Mutations in a minibinder against a Pseudocercospora VOC domain-containing protein

A loop proline set between two aspartates is the most distinctive residue of the site examined on this target, a VOC domain-containing protein from Pseudocercospora. The rest of the site is largely helical and rich in acidic side chains. All structures here are predictions, and every stated effect on binding comes from a computed interface score rather than a measurement.

Target sequence: MAHPTSITGIHHLKLPVADIETTKAFYCDILGFDHITQFDHIDRNDSLFAIILEKKLPSGSPLLVELRLNLEQAKRQHHWDPIVWSVPLKKDLDQWIEWFEGHGVQCSRVLIGVRGWVLSALDPDEKFVRIYCEESHEWTKDTDQDDFWLGT

Starting design, a minibinder of 89 residues: SRRRRRFLRLLASYLRSLQRLRRSSGSSSSSSDEEDRAEALEVFERYVVRIARRYLARNGVDADGSTEEVLRRFRRLFSSSSSFSFRAV

The two are predicted to dock like this:
Amino acid sequence: MAHPTSITGIHHLKLPVADIETTKAFYCDILGFDHITQFDHIDRNDSLFAIILEKKLPSGSPLLVELRLNLEQAKRQHHWDPIVWSVPLKKDLDQWIEWFEGHGVQCSRVLIGVRGWVLSALDPDEKFVRIYCEESHEWTKDTDQDDFWLGT
Amino acid sequence: SRRRRRFLRLLASYLRSLQRLRRSSGSSSSSSDEEDRAEALEVFERYVVRIARRYLARNGVDADGSTEEVLRRFRRLFSSSSSFSFRAV
Repeated sequence: MAHPTSITGIHHLKLPVADIETTKAFYCDILGFDHITQFDHIDRNDSLFAIILEKKLPSGSPLLVELRLNLEQAKRQHHWDPIVWSVPLKKDLDQWIEWFEGHGVQCSRVLIGVRGWVLSALDPDEKFVRIYCEESHEWTKDTDQDDFWLGT
Repeated sequence: SRRRRRFLRLLASYLRSLQRLRRSSGSSSSSSDEEDRAEALEVFERYVVRIARRYLARNGVDADGSTEEVLRRFRRLFSSSSSFSFRAV
């Protein structure tokens, strides 16, 4: 008895937001996503309730993120890190920290994870944006205990 | 610079969103929905104010004070910076 094997990847990611325009500005202007307006989700009253953002990865594959209006779930995900973005090198984390700080985004220093290095930053809903680098160190339990690392 | 102009547009966008959200607050028909909107507004205000304080401090402007004082000082500085940025290039 084997499970089906037809899953080929992540089709898109989905994030609850308190305000679409606010988080769109963050993702597009800070994280480098593009808003694909033809996929706007509009209800029967012509109210926008979700949008699709795209980031083209170095591999050429598109990464899709849906921002969906949901006040309750945006509140419940305060200090939650649903997505961990990847960068190639530890030094890339320094560049992201400088970039975040230059745009007034609250962020951590480079933190020691279990097998690598990570940073955490806050989006407009105070949801964590977490970035991990592909460079690794030997596995360890001696990780940083920063609030951004623990999600508190 | 291009980076500075991008940042100012972002912050201006946030201020417009904050103003929009403040005006829509209190028009909800449900007290549960109104609590959620009030909480979301508080979180976003805190987020925008933190950014505005950093910008004021970087530009040598008093960054202490109430939320309203900080936002007022930013709006004043932003109007100046737009004109100044254009000339300084």

The binder meets the target through its first and second helices. All mutations are in the binder, and each variant is built from, and compared with, the best design so far.

Arg20His + Phe44Tyr scores far below the starting design. Originally, Arg20 in the first helix forms a salt bridge with target Asp19, and Phe44 in the second rests against target Thr22 and Pro124. The variant cannot be placed reliably. Histidine is shorter than arginine and mostly neutral, while tyrosine brings a hydroxyl into a packing contact, so either could be responsible.

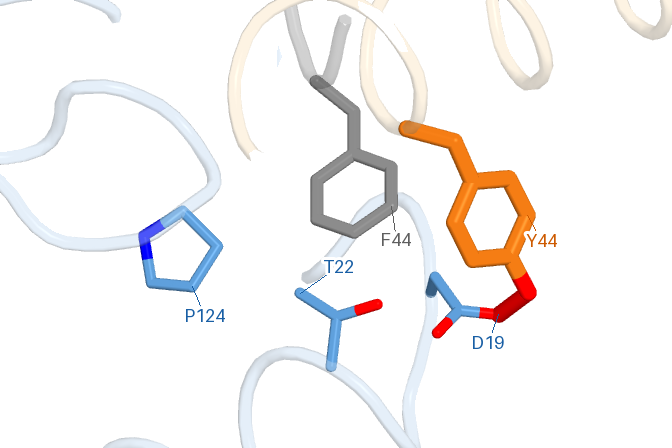
Phe44Tyr beside target Asp19, Thr22 and Pro124, with the old side chain in gray, the new one in orange and target residues in blue. Here and below, any dashes link polar atoms that lie close in one sampled model; only those that persist from model to model count as bonds in the text.

With Leu10Arg, the modelled interaction gets much weaker. Leu10, in the first helix, lies on a nonpolar patch formed by target Ala25 and Ile30. No dependable complex emerges with arginine, whose long, charged side chain probably suits this patch poorly despite the acidic surroundings.

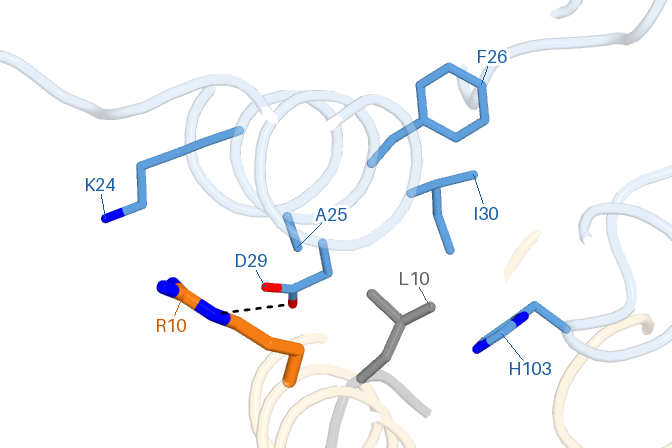
Leu10Arg among target Ala25, Phe26, Asp29 and Ile30.

The predicted effect of Arg46Trp is strongly negative. Arg46 reaches from the second helix to pair with target Glu126. Where the tryptophan would sit is uncertain, but a bulky neutral ring cannot make that salt bridge.

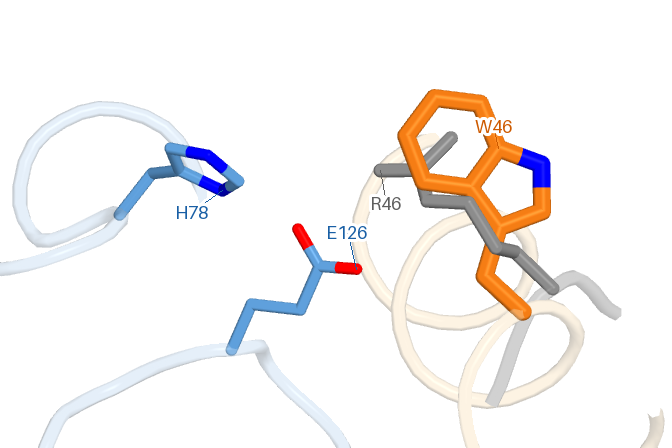
Arg46Trp, laid onto the earlier design's pose, near target His78 and Glu126.

Arg46Gln is also far inferior by the score, and its binding geometry is unresolved. Glutamine is polar and flexible, so bulk alone is unlikely to explain both results at this position. The shared loss of a positive charge within reach of target Glu126 is the simpler reading.

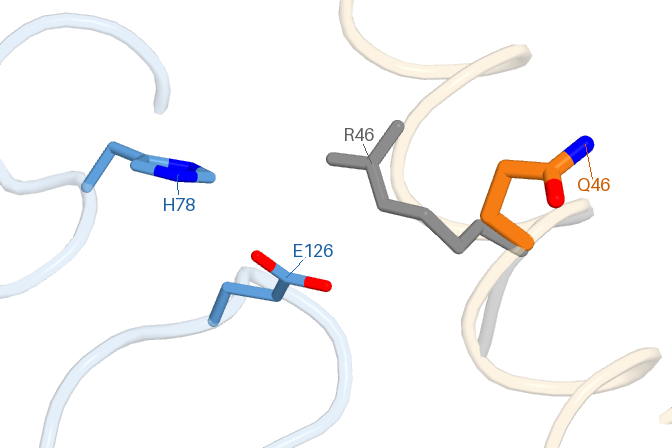
Arg46Gln with target His78 and Glu126.

Leu21Tyr makes the modelled interaction far weaker. Leu21, in the first helix, leans against target Asp19. A rigid aromatic ring may not fit there, although without a trustworthy model of the complex the cause stays open.

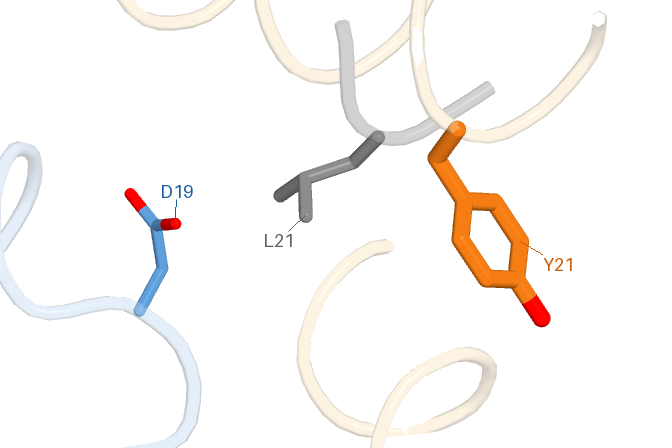
Leu21Tyr, superposed on the earlier design's pose, next to target Asp19.

Phe7Met + Leu10Ala scores far below the starting design. Phe7 and Leu10 lie about a turn apart on the first helix, the former against target His103 and the latter against target Ala25 and Ile30. The variant has no well-defined placement. Removing the ring and shortening the leucine plausibly thins the nonpolar packing, but the two effects cannot be separated.

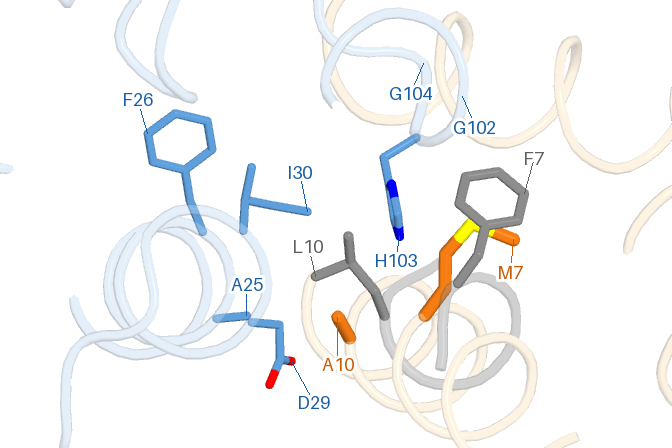
Phe7Met + Leu10Ala facing target Ala25, Ile30 and His103.

For Phe7Gln + Leu21Glu, the predicted effect is large and negative. The new contacts cannot be read with confidence. Glutamine replaces the ring that meets target His103, and glutamate puts a negative charge where leucine touched target Asp19, so lost packing, repulsion or both may be at work.

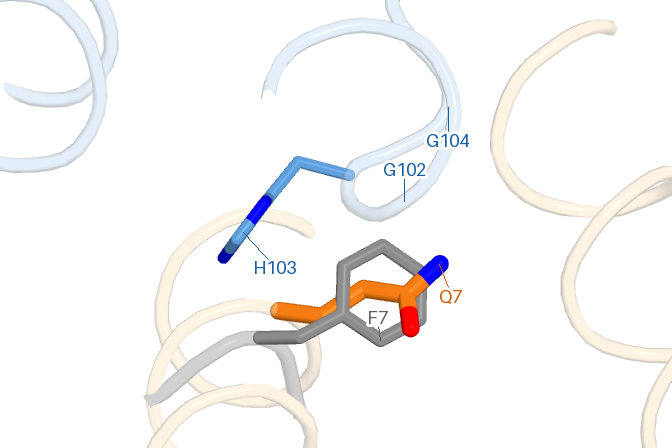
Phe7Gln alongside target Gly102, His103 and Gly104.

The modelled interaction gets much weaker with Val43Lys + Phe44Asn. In the starting design, Val43 sits against target Asp125 and Glu126, and Phe44 covers target Thr22 and Pro124. Lysine might seem a match for the acidic pair, yet no reliable complex forms in the prediction. Making both neighbours polar may strip away a nonpolar surface that seats the second helix.

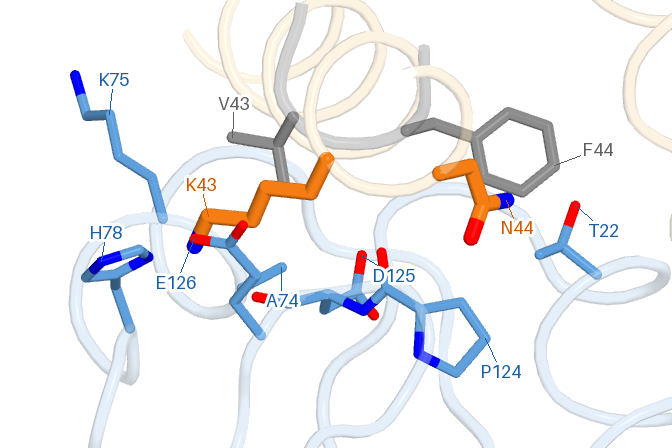
Val43Lys + Phe44Asn, laid onto the earlier design's pose, near target Thr22, Pro124, Asp125 and Glu126.

Arg20Glu + Arg54Lys is far inferior to the starting design by the score. The first mutation reverses the charge that pairs with target Asp19. The second keeps the charge of a second-helix residue that only grazes target Glu101 and Gly104. The reversal is the likelier cause, but it is not tested alone and the variant's position on the target is uncertain.

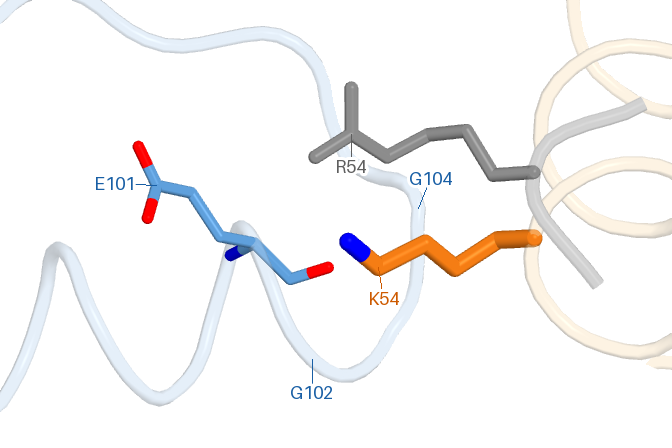
Arg54Lys near target Glu101, Gly102 and Gly104.

Asp36Leu scores above the starting design and is carried forward. Asp36, in the second helix, touches target Leu71 and forms a salt bridge with target Lys75. Leucine gives up the bridge and settles against target Leu71 and Glu72. It probably offers the target's leucine a better partner while removing a negative charge near the glutamate, so not every salt bridge appears worth keeping.

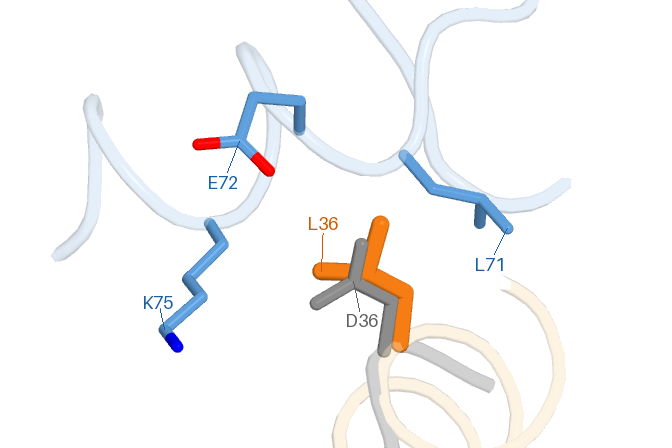
Asp36Leu with target Leu71, Glu72 and Lys75.

Added to the Asp36Leu design, Arg46Lys + Tyr47Ile has a strongly negative predicted effect. Before the change, Arg46 pairs with target Glu126, while Tyr47 lies along target Leu122, Asp123 and Pro124 and hydrogen bonds to the backbone of that leucine. The variant yields no credible arrangement. Lysine keeps the charge with less reach, and isoleucine lacks both ring and hydroxyl; either change could matter.

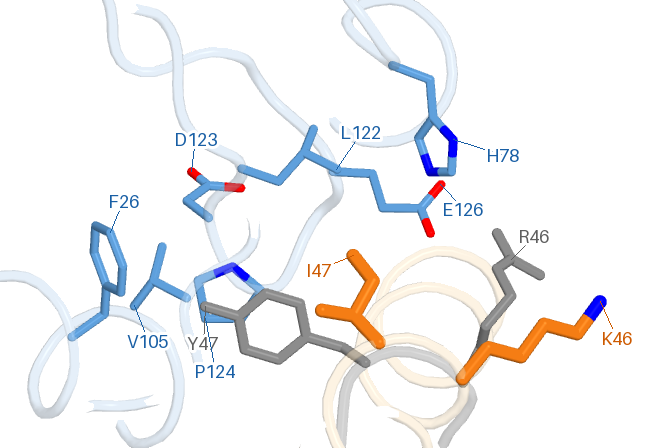
Arg46Lys + Tyr47Ile, superposed on the earlier design's pose, near target Leu122, Asp123, Pro124 and Glu126.

Phe44Ala leaves the modelled interaction far weaker. The phenylalanine spans target Thr22 and Pro124, and with alanine the binder can no longer be positioned with confidence. This single mutation suggests that a methyl group is too small to fill the space.

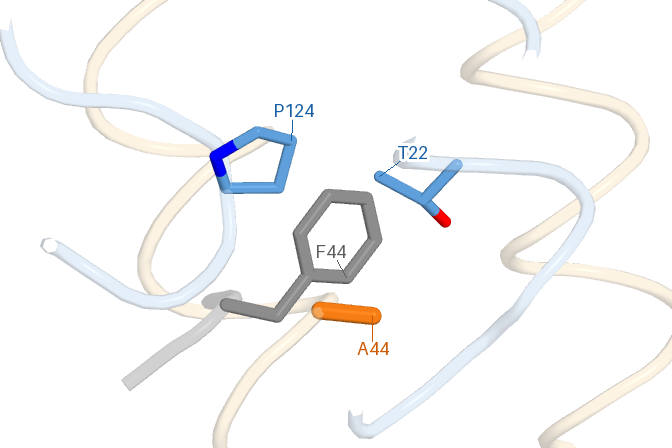
Phe44Ala beside target Thr22 and Pro124.

Val43Asp + Ile51Gln scores far below the best design so far. In that design, Val43 contacts target His78, Asp125 and Glu126, and Ile51, further along the second helix, rests on target Gly104. The variant's contacts are unresolved. Repulsion between the new aspartate and the acidic pair is plausible, though the glutamine may contribute too.

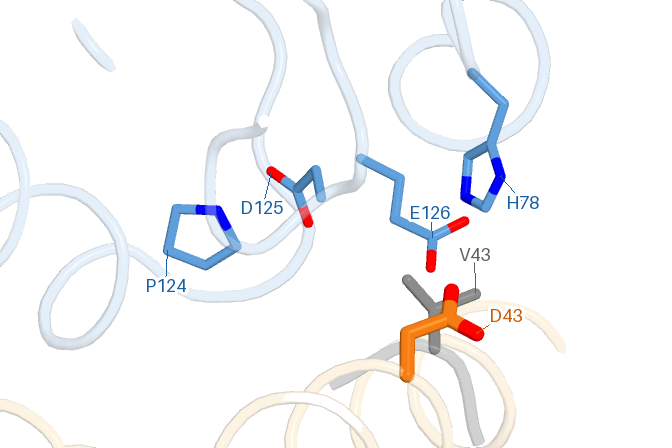
Val43Asp, laid onto the earlier design's pose, near target His78, Asp125 and Glu126.

The predicted effect of Tyr14Ala is negative. Tyr14, in the first helix, lies against target Thr22 and Pro124, whereas alanine hardly reaches the threonine. Elsewhere, binder Arg6 moves from target His103 to Asp29, and binder Ser13 and Ser17 pick up target Glu21 and Asp19, respectively. Binder Tyr47 loses its hydrogen bond to target Leu122, and binder Ile51 leaves target Gly104. The gains apparently do not cover the losses.

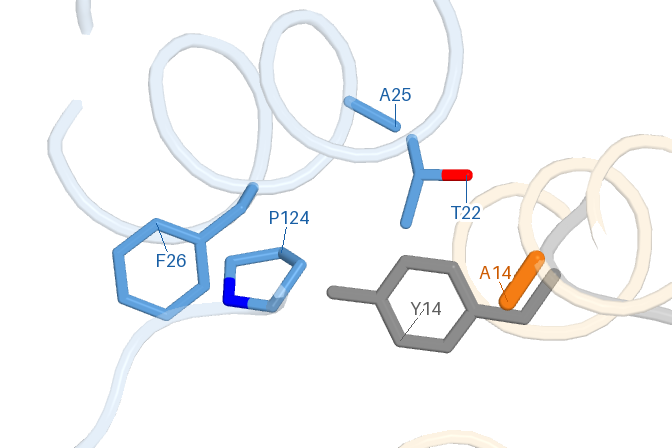
Tyr14Ala among target Thr22, Ala25, Phe26 and Pro124.

With Tyr14Gly + Phe44Leu, the modelled interaction gets much stronger, and both mutations join Asp36Leu in the best design so far. Each old ring contacts target Thr22 and Pro124; afterwards, Leu44 stays against the threonine and Gly14 only skims it. Binder Arg6 and Leu10 gain contact with target Asp29, and the arginine hydrogen bonds to target His103. Binder Tyr47 and Ile51 lose the same contacts as with Tyr14Ala.

Alanine alone is unfavorable at either position, so simple shrinkage is not the explanation. Removing both rings while keeping a medium-sized nonpolar side chain at position 44 may let the helices settle better, but neither mutation can be credited separately.

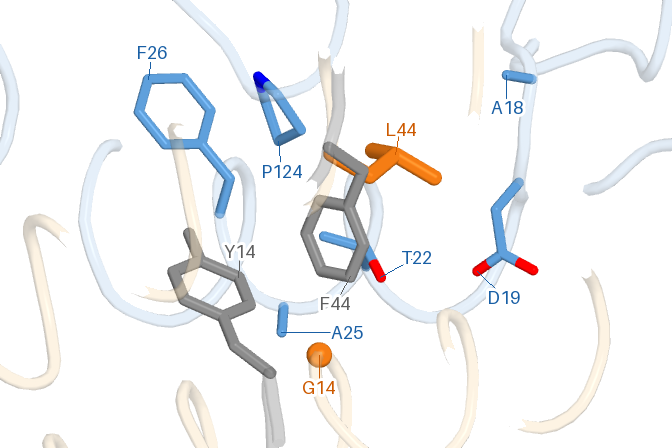
Tyr14Gly + Phe44Leu around target Thr22, Phe26 and Pro124.

Gly14Ala + Glu39Asp is far inferior to this new design by the score. Alanine, like glycine, scarcely meets target Thr22, and Asp39 in the second helix keeps the glutamate's packing and salt bridge with target Lys75. Binder Leu10 loses touch with target Asp29, but the contacts do not explain so large a drop.

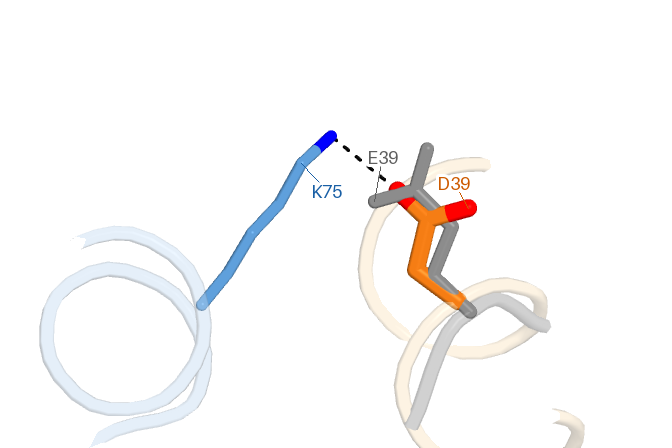
Glu39Asp next to target Lys75.

Arg54Asn scores below the best design so far. Arg54 now runs along target Gly102, His103 and Gly104 and hydrogen bonds to the backbone of target Glu101. Asparagine retains the hydrogen bond but packs only against Gly104, and binder Leu10 again parts from target Asp29. The length of arginine probably supplies packing that the shorter amide cannot.

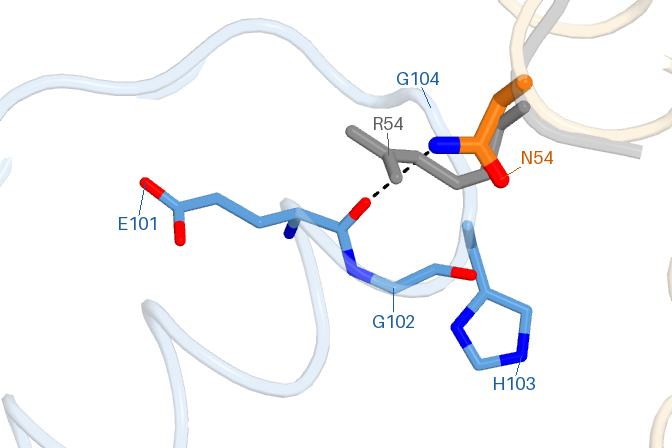
Arg54Asn alongside target Glu101, Gly102, His103 and Gly104.

The best design overall carries Tyr14Gly + Asp36Leu + Phe44Leu. It scores far above the starting design, and its interface is predicted with confidence.

Final sequence: SRRRRRFLRLLASGLRSLQRLRRSSGSSSSSSDEELRAEALEVLERYVVRIARRYLARNGVDADGSTEEVLRRFRRLFSSSSSFSFRAV

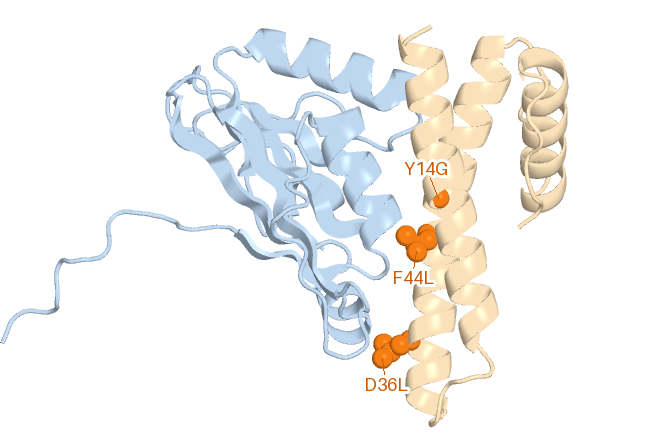
The whole final complex, with the target in pale blue, the binder in pale orange and the side chains changed by Tyr14Gly + Asp36Leu + Phe44Leu as orange spheres.

Against this target, the predictions favor nonpolar packing bordered by long, positively charged side chains. On the binder's first helix, that means leucine at position 10 for target Ala25 and Ile30. Phenylalanine at 7 for target His103 and arginine at 20 for target Asp19 and Glu21 also appear useful, though the evidence comes from paired mutations. Binder Arg6, Arg9 and Arg16 meet target His103, Asp29 and Glu21, respectively, in the final model but are untested.

On the second helix, the predictions favor leucine at 36 against target Leu71, arginine at 46 for target Glu126, and arginine at 54 along target Glu101 to Gly104. Position 44 appears to need a nonpolar side chain larger than alanine against target Thr22, and leucine there with glycine at 14 is the best combination tried. Binder Glu39 by target Lys75, Val43 by target Asp125 and Tyr47 over target Pro124 are supported only by paired mutations.

The models disfavor a charge at binder position 10, a neutral residue at 46, tyrosine at 21, alanine at 14 or 44, and a short amide at 54. Less certainly, they also argue against acidic side chains at binder positions 20, 21 and 43, which face the target's own carboxylates.